The target is a WxcM-like domain-containing protein from an Acidobacteriota bacterium.

Target sequence: MSLNETRWIDIRHNDDARGTLTALEGDEFPFPVRRIFYMHGVPPGGERGAHAHRHTQQCLIAVAGAFRVDLSDGAATTTYVLDDPNRALYLPVMTWAHLRDFLPGTVALALCDTVYNPAHVVRSWDEYRRLVQETTSTR

Starting antibody Fv, with heavy (HC) and light (LC) chains each numbered sequentially: VH: EVQLVESGGGLVQPGGSLRLSCAASEITDDNDFYRWVRQAPGKGLEWVSDILEDVIIGYADSVKGRFSISRDNSKNTMYLQMSDLRAEDTAVYYCARWVSTSDLLSLVWGQGTTVTVSS VL: DIQMTQSPASLSASVGDRVTISCQASQDVGYNLNWYQHKPGRAPKLLIFDIDILATGVPSRFSGSGSGTHFTLTISSLQPEDIATYYCLQEESIPHTFGGGTKVEIK

All structures and outcomes here come from prediction rather than measurement, and real binding may differ.

## Variant 1: HC 98, LC 32 and LC 49

The binder is modified through HC Trp98Leu, LC Asn32Ile and LC Phe49Ile, and its predicted affinity falls sharply against the starting design, which remains the reference. Originally, HC Trp98 hydrogen-bonds to the backbone of target Pro118 and rests against Pro118 and Ala119. LC Asn32 hydrogen-bonds to target Asn117, and LC Phe49 covers Ala119. The aliphatic replacements lack the rings and polar groups involved, and the variant cannot be placed reliably. No single mutation can be blamed from this result.

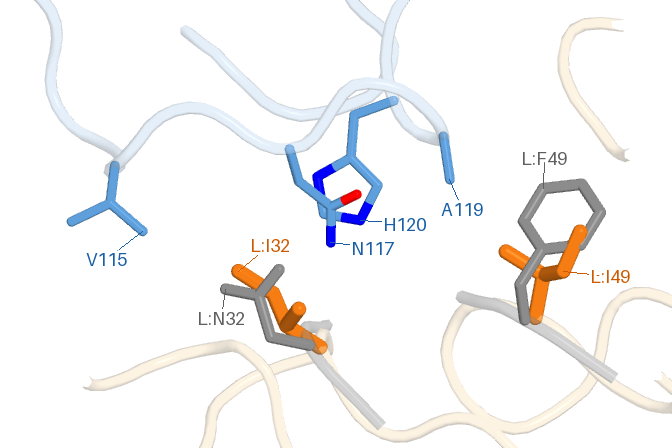
LC Asn32Ile and Phe49Ile are laid onto the earlier pose near target Val115, Asn117, Ala119 and His120, with old side chains gray, new ones orange and target residues blue. Only one of the repeated predictions is pictured each time, with dashes for its possible hydrogen bonds; the text counts only contacts that most of the models share.

## Variant 2: LC 31

Once LC Tyr31Ile is made, the predicted interaction is severely undermined. The CDR-L1 tyrosine lies against target His55, whereas isoleucine yields no dependable binding geometry. A branched hydrocarbon may be a poor partner for the flat, polar imidazole.

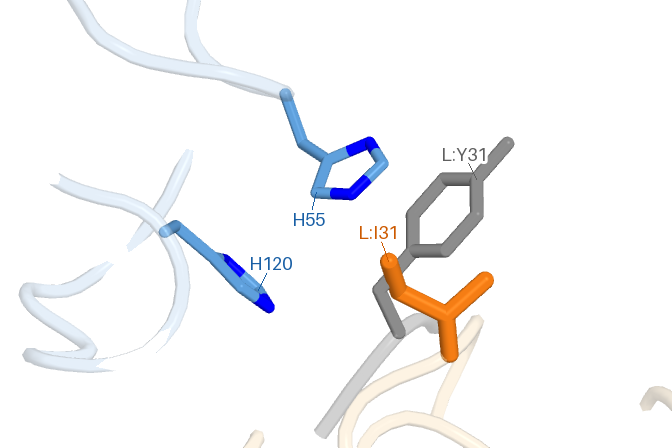
LC Tyr31Ile is shown beside target His55 and His120.

## Variant 3: HC 98

Mutation HC Trp98Val sends predicted affinity far down. Valine can neither donate the CDR-H3 tryptophan's hydrogen bond to the target's Pro118 backbone nor match its coverage of Pro118 and Ala119. The complex becomes uncertain, suggesting that the indole is an anchor.

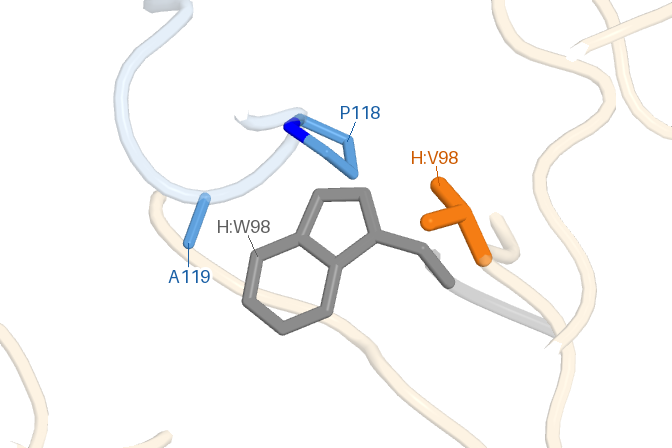
HC Trp98Val is shown with target Pro118 and Ala119.

## Variant 4: HC 105

Through HC Leu105Asp, the binder's predicted affinity falls. Both side chains only graze target Arg54 from CDR-H3, so the added charge earns no salt bridge. Elsewhere, HC Asp30 loses its salt bridge to target Arg123, though the local contacts do not show why.

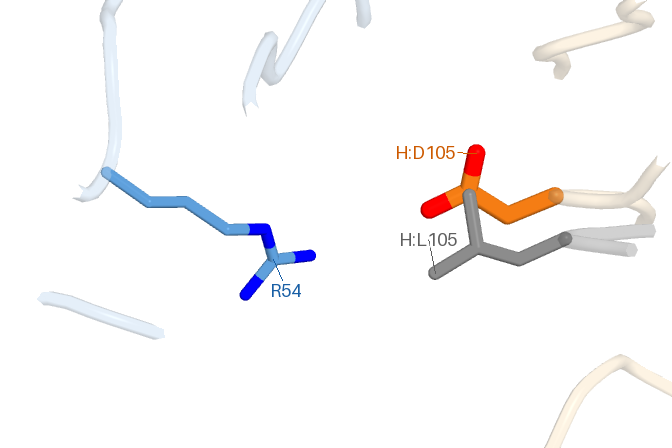
HC Leu105Asp is shown near target Arg54.

## Variant 5: LC 31

With LC Tyr31Leu in place, the modelled interaction is greatly weakened. As with isoleucine, the ring that meets target His55 is gone and no trustworthy arrangement emerges. Moving the branch point does not help, so hydrophobic bulk alone appears insufficient.

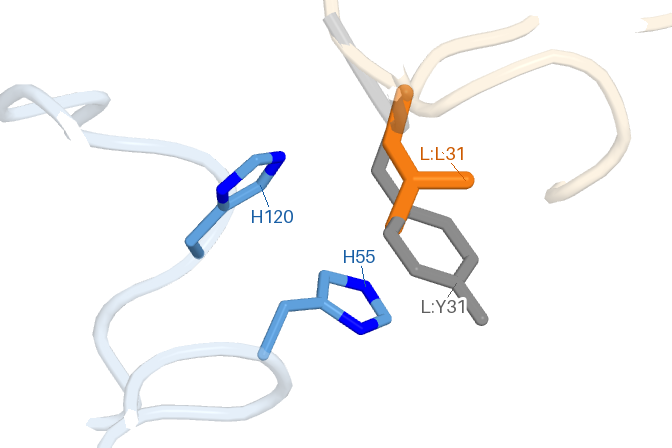
LC Tyr31Leu is shown beside target His55 and His120.

## Variant 6: HC 100, LC 49 and LC 50

Mutations HC Ser100Asn, LC Phe49Tyr and LC Asp50Asn together bring predicted affinity steeply down. In the reference, HC Ser100 brushes target Val121 and Arg123, LC Phe49 covers Ala119, and LC Asp50 in CDR-L2 nestles against His55 and His120, hydrogen-bonding to both. The variant's position on the target is unresolved. Neutralizing the histidines' partner could be costly, but that mutation is not isolated here.

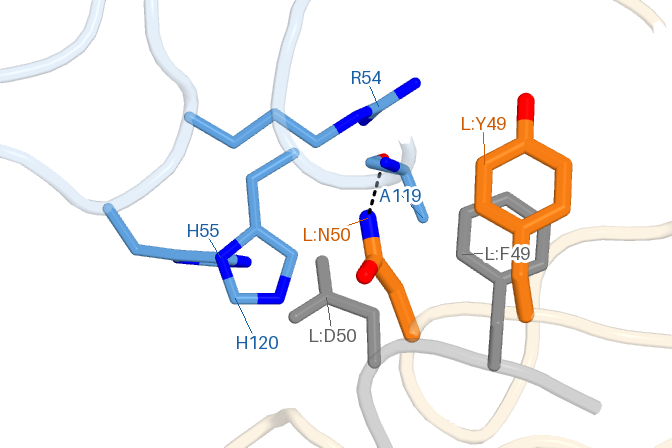
LC Asp50Asn and Phe49Tyr are shown with target Arg54, His55, Ala119 and His120.

## Variant 7: LC 31

The binder is altered through LC Tyr31Asn, and its predicted affinity holds about steady, leaving the reference unchanged. Asparagine keeps the contact with target His55, adds a hydrogen bond to it, and makes a backbone hydrogen bond with His120. The HC Asp30 salt bridge to target Arg123 disappears, perhaps offsetting these gains. A planar, polar amide seems to replace tyrosine where aliphatic side chains cannot.

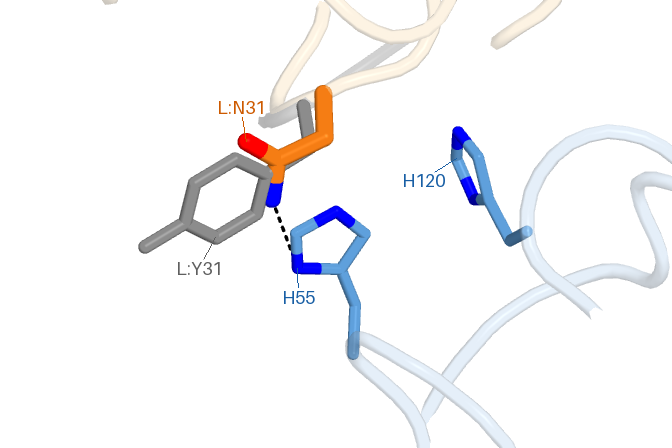
LC Tyr31Asn is shown beside target His55 and His120.

## Variant 8: HC 100

Once HC Ser100Asn is made alone, the predicted interaction is roughly preserved, and the mutation is not retained. Serine only skims target Val121 and Arg123, while the longer asparagine hydrogen-bonds to the Val121 backbone. Meanwhile HC Asn31 loses contact with target Arg123, an apparently even trade.

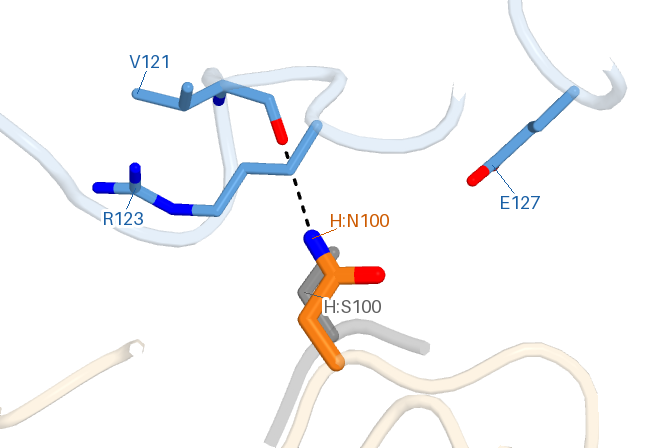
HC Ser100Asn is shown with target Val121, Arg123 and Glu127.

## Variant 9: LC 49

Mutation LC Phe49Ile takes predicted affinity far down. This framework phenylalanine presents its ring to target Ala119, and with isoleucine the binder finds no convincing placement. The small alanine probably needs a broad surface against it. This mutation is damaging even without its companions from variant 1.

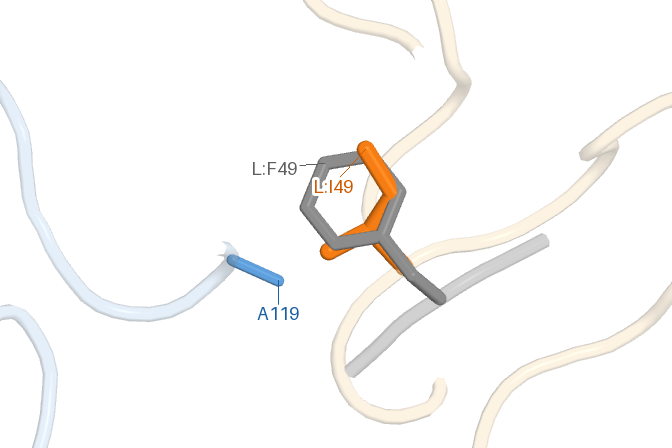
LC Phe49Ile is shown with target Ala119.

## Variant 10: LC 49

Through LC Phe49Tyr, the binder's expected affinity falls, though less than with isoleucine. The ring still covers target Ala119, so the contacts do not explain the decline. The added hydroxyl may be crowded or lack a partner.

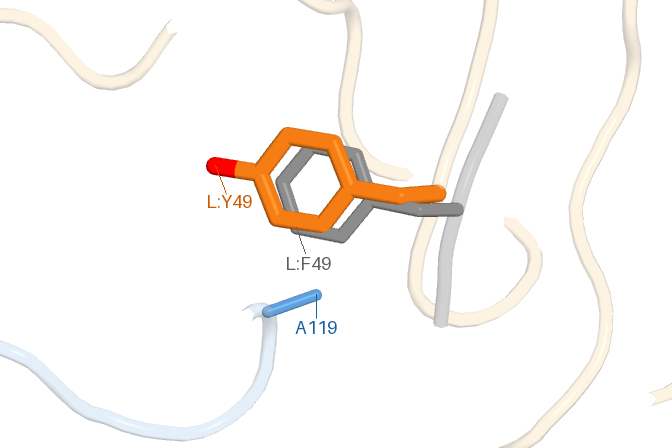
LC Phe49Tyr is shown with target Ala119.

## Variant 11: HC 33

Once HC Phe33Asp is made, the predicted interaction is strengthened, and this variant becomes the reference. The CDR-H1 phenylalanine contacts only target Pro118. Aspartate keeps that contact, and also touches and hydrogen-bonds to Tyr116. In CDR-H2, HC Leu52 now reaches target Pro118, while HC Glu53 meets Tyr116 and forms a salt bridge with Arg35. The smaller, polar residue plausibly lets the neighboring loop settle closer.

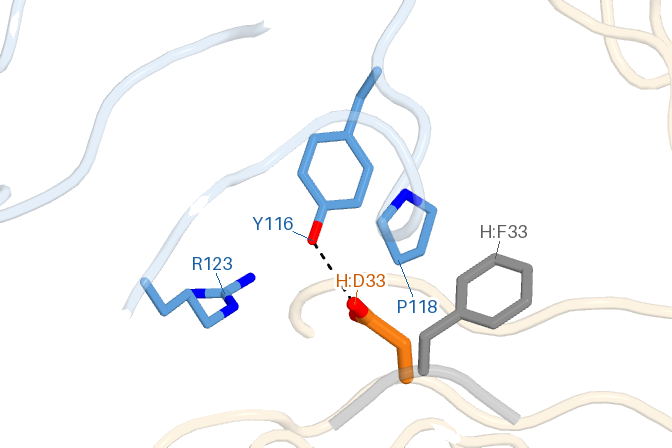
HC Phe33Asp is shown with target Tyr116, Pro118 and Arg123.

## Variant 12: HC 100

Mutation HC Ser100Gly leaves predicted affinity about flat and is not adopted. In the new reference, serine rests against target Arg123, whereas glycine makes no lasting contact. HC Ser102 gains a hydrogen bond to target Glu127, and HC Leu52 slips off Pro118. With asparagine also tolerated, HC 100 appears to contribute little.

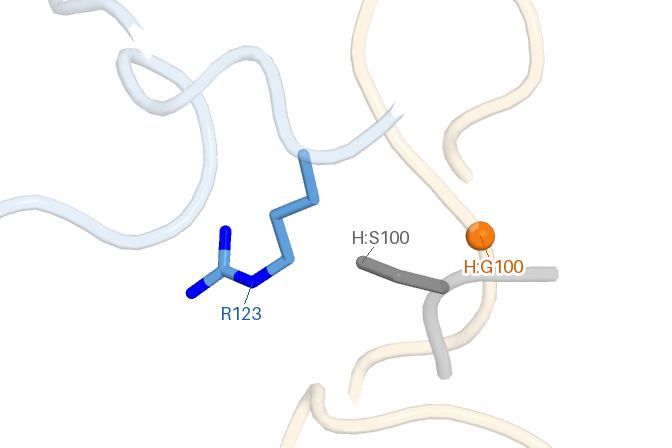
HC Ser100Gly is shown near target Arg123.

## Variant 13: LC 31

The binder is modified through LC Tyr31Thr, and its predicted affinity falls. Threonine still touches target His55 but lacks the backbone hydrogen bond with His120 that tyrosine makes in this reference. Target Arg123 trades HC Asp30 and Ser100 for a salt bridge with HC Asp33, while LC Asn32 gains a hydrogen bond to target His120 and LC Phe49 reaches Arg54. Polarity alone seems inadequate, perhaps because threonine lacks the planar group that tyrosine and asparagine share.

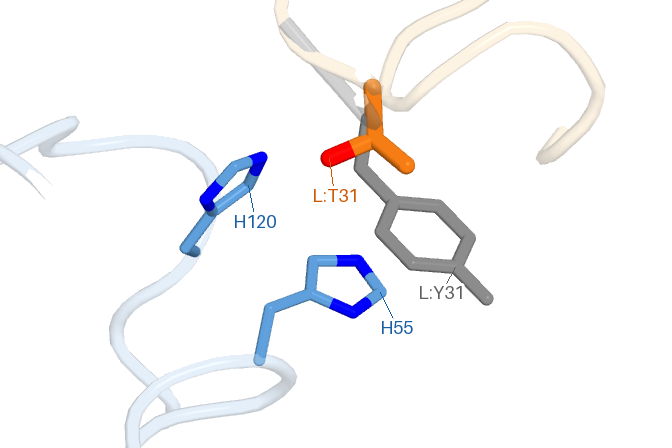
LC Tyr31Thr is shown beside target His55 and His120.

## Variant 14: LC 91

With LC Glu91Asn in place, the predicted interaction is badly undermined. Both residues hydrogen-bond to target Asn117 from CDR-L3. LC Asn32 gains a hydrogen bond to target His120, but LC Tyr31 loses its backbone bond there and HC Ser100 leaves target Arg123. These shifts hardly explain so large a drop, which may reflect the lost charge or shorter reach.

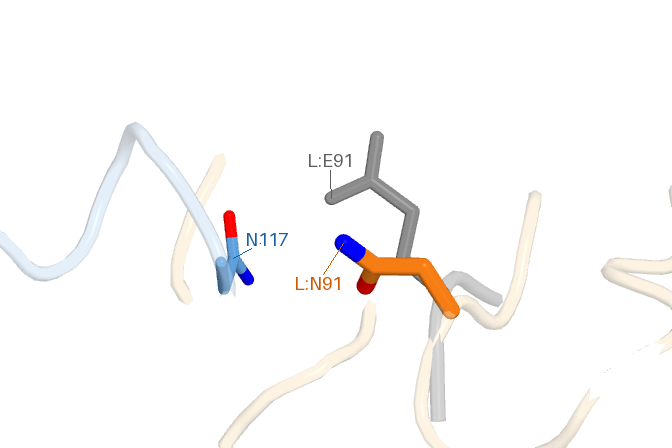
LC Glu91Asn is shown with target Asn117.

## Variant 15: HC 102, LC 31 and LC 91

Mutations HC Ser102Thr, LC Tyr31Asn and LC Glu91Asp move predicted affinity up, and all three enter the reference. HC 102 goes from grazing target Ser124 to a backbone hydrogen bond with it. LC Asn31 keeps tyrosine's contacts with target His55 and His120, and LC Asp91 keeps the bond to Asn117. HC Asp103 gains a salt bridge to target Arg130, while LC Asp50 exchanges its His120 hydrogen bond for packing.

The gain cannot be assigned to one mutation. However, aspartate is as short as asparagine, which points toward charge as the requirement at LC 91.

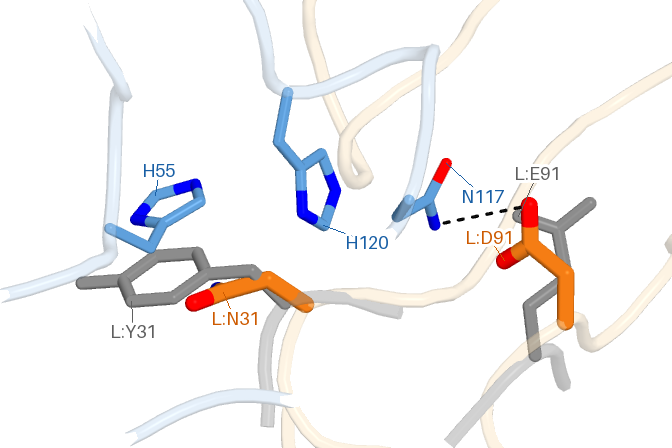
LC Tyr31Asn and Glu91Asp are shown with target His55, Asn117 and His120.

## Variant 16: HC 33, HC 104 and LC 32

Through HC Asp33Phe, HC Leu104Glu and LC Asn32Asp, the binder's predicted affinity falls, so the reference stands. Phenylalanine keeps only target Pro118, giving up aspartate's Tyr116 contacts and the Arg123 salt bridge it makes in this reference. HC Leu104 brushes target Glu127, whereas the like-charged glutamate makes no persistent contact. LC Asp32 keeps the bond to target Asn117, packs against it and adds a hydrogen bond to His120.

The salt bridges from HC Asp30 to target Arg123 and HC Glu53 to target Arg35 vanish, as does HC Leu52's contact with target Pro118. This largely reverses the gains of variant 11, although the other mutations may share responsibility.

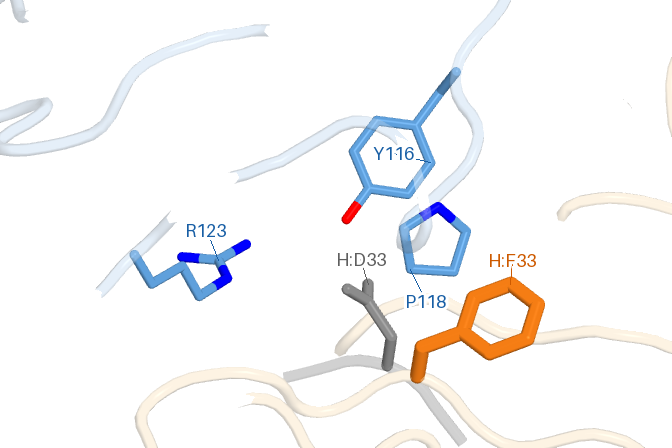
HC Asp33Phe is shown with target Tyr116, Pro118 and Arg123.

## Variant 17: HC 107

Once HC Leu107Trp is made, the predicted interaction is strengthened, and the mutation is kept. Leucine has no stable contact from this CDR-H3 position, but tryptophan reaches target Pro118, and HC Trp98 regains its hydrogen bond to that residue's backbone. HC Asp30 and Asp103 lose their salt bridges to target Arg123 and Arg130, respectively, and HC Leu105 leaves target Ala119. Enclosing the proline with a second indole apparently outweighs these losses.

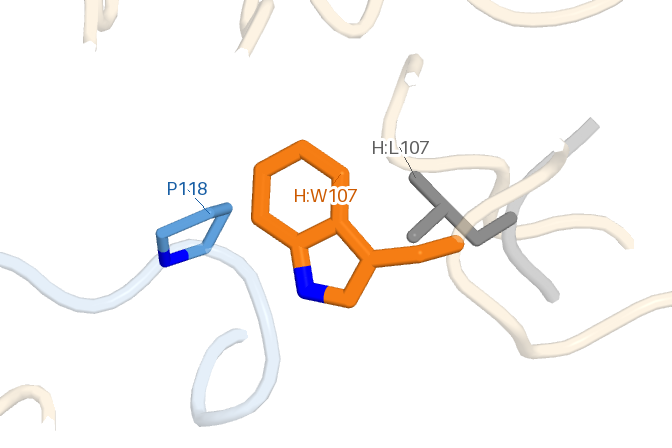
HC Leu107Trp is shown with target Pro118.

## What the target wants

Variant 17 is the best design overall and is predicted to bind far better than the start, with a confidently modelled interface. It carries HC Phe33Asp, Ser102Thr and Leu107Trp, and LC Tyr31Asn and Glu91Asp.

Final sequence: VH: EVQLVESGGGLVQPGGSLRLSCAASEITDDNDDYRWVRQAPGKGLEWVSDILEDVIIGYADSVKGRFSISRDNSKNTMYLQMSDLRAEDTAVYYCARWVSTTDLLSWVWGQGTTVTVSS VL: DIQMTQSPASLSASVGDRVTISCQASQDVGNNLNWYQHKPGRAPKLLIFDIDILATGVPSRFSGSGSGTHFTLTISSLQPEDIATYYCLQDESIPHTFGGGTKVEIK

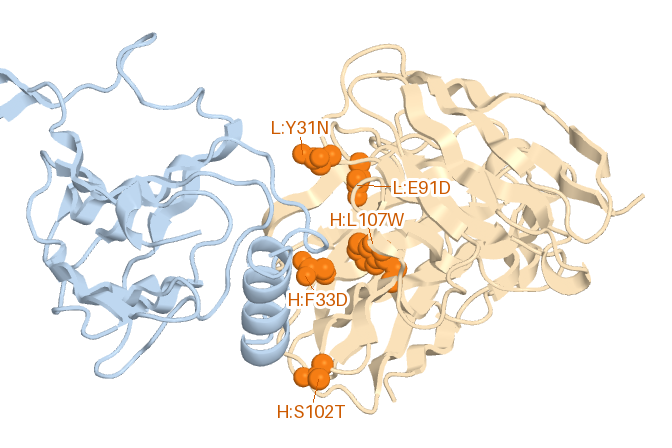
The final complex is shown with the target pale blue, the binder pale orange and side chains that differ from the start as orange spheres.

The predictions favor a binder centered on the target loop from Tyr116 to His120. Its Pro118 and Ala119 want aromatic cover from HC Trp98, HC Trp107 and LC Phe49. Target Tyr116 suits a small hydrogen-bonding residue, HC Asp33, supported by HC Leu52, Glu53 and Ile56. Target Asn117 pairs with LC Asn32 and an acid at LC 91, while the target's His55 and His120 suit LC Asp50 and asparagine or tyrosine at LC 31.

At the edges, HC Glu53 and LC Glu92 form salt bridges with target Arg35 and Arg34, respectively, LC Ile53 meets target Arg54, and HC Asn31 bonds to target Arg123. HC 100 tolerates change, and predicted affinity can rise even as peripheral salt bridges disappear.

The predictions disfavor small aliphatic replacements for HC Trp98, isoleucine or tyrosine at LC 49, and isoleucine, leucine or threonine at LC 31. They also argue against a neutral amide at LC 91, phenylalanine at HC 33 and an unpaired aspartate at HC 105.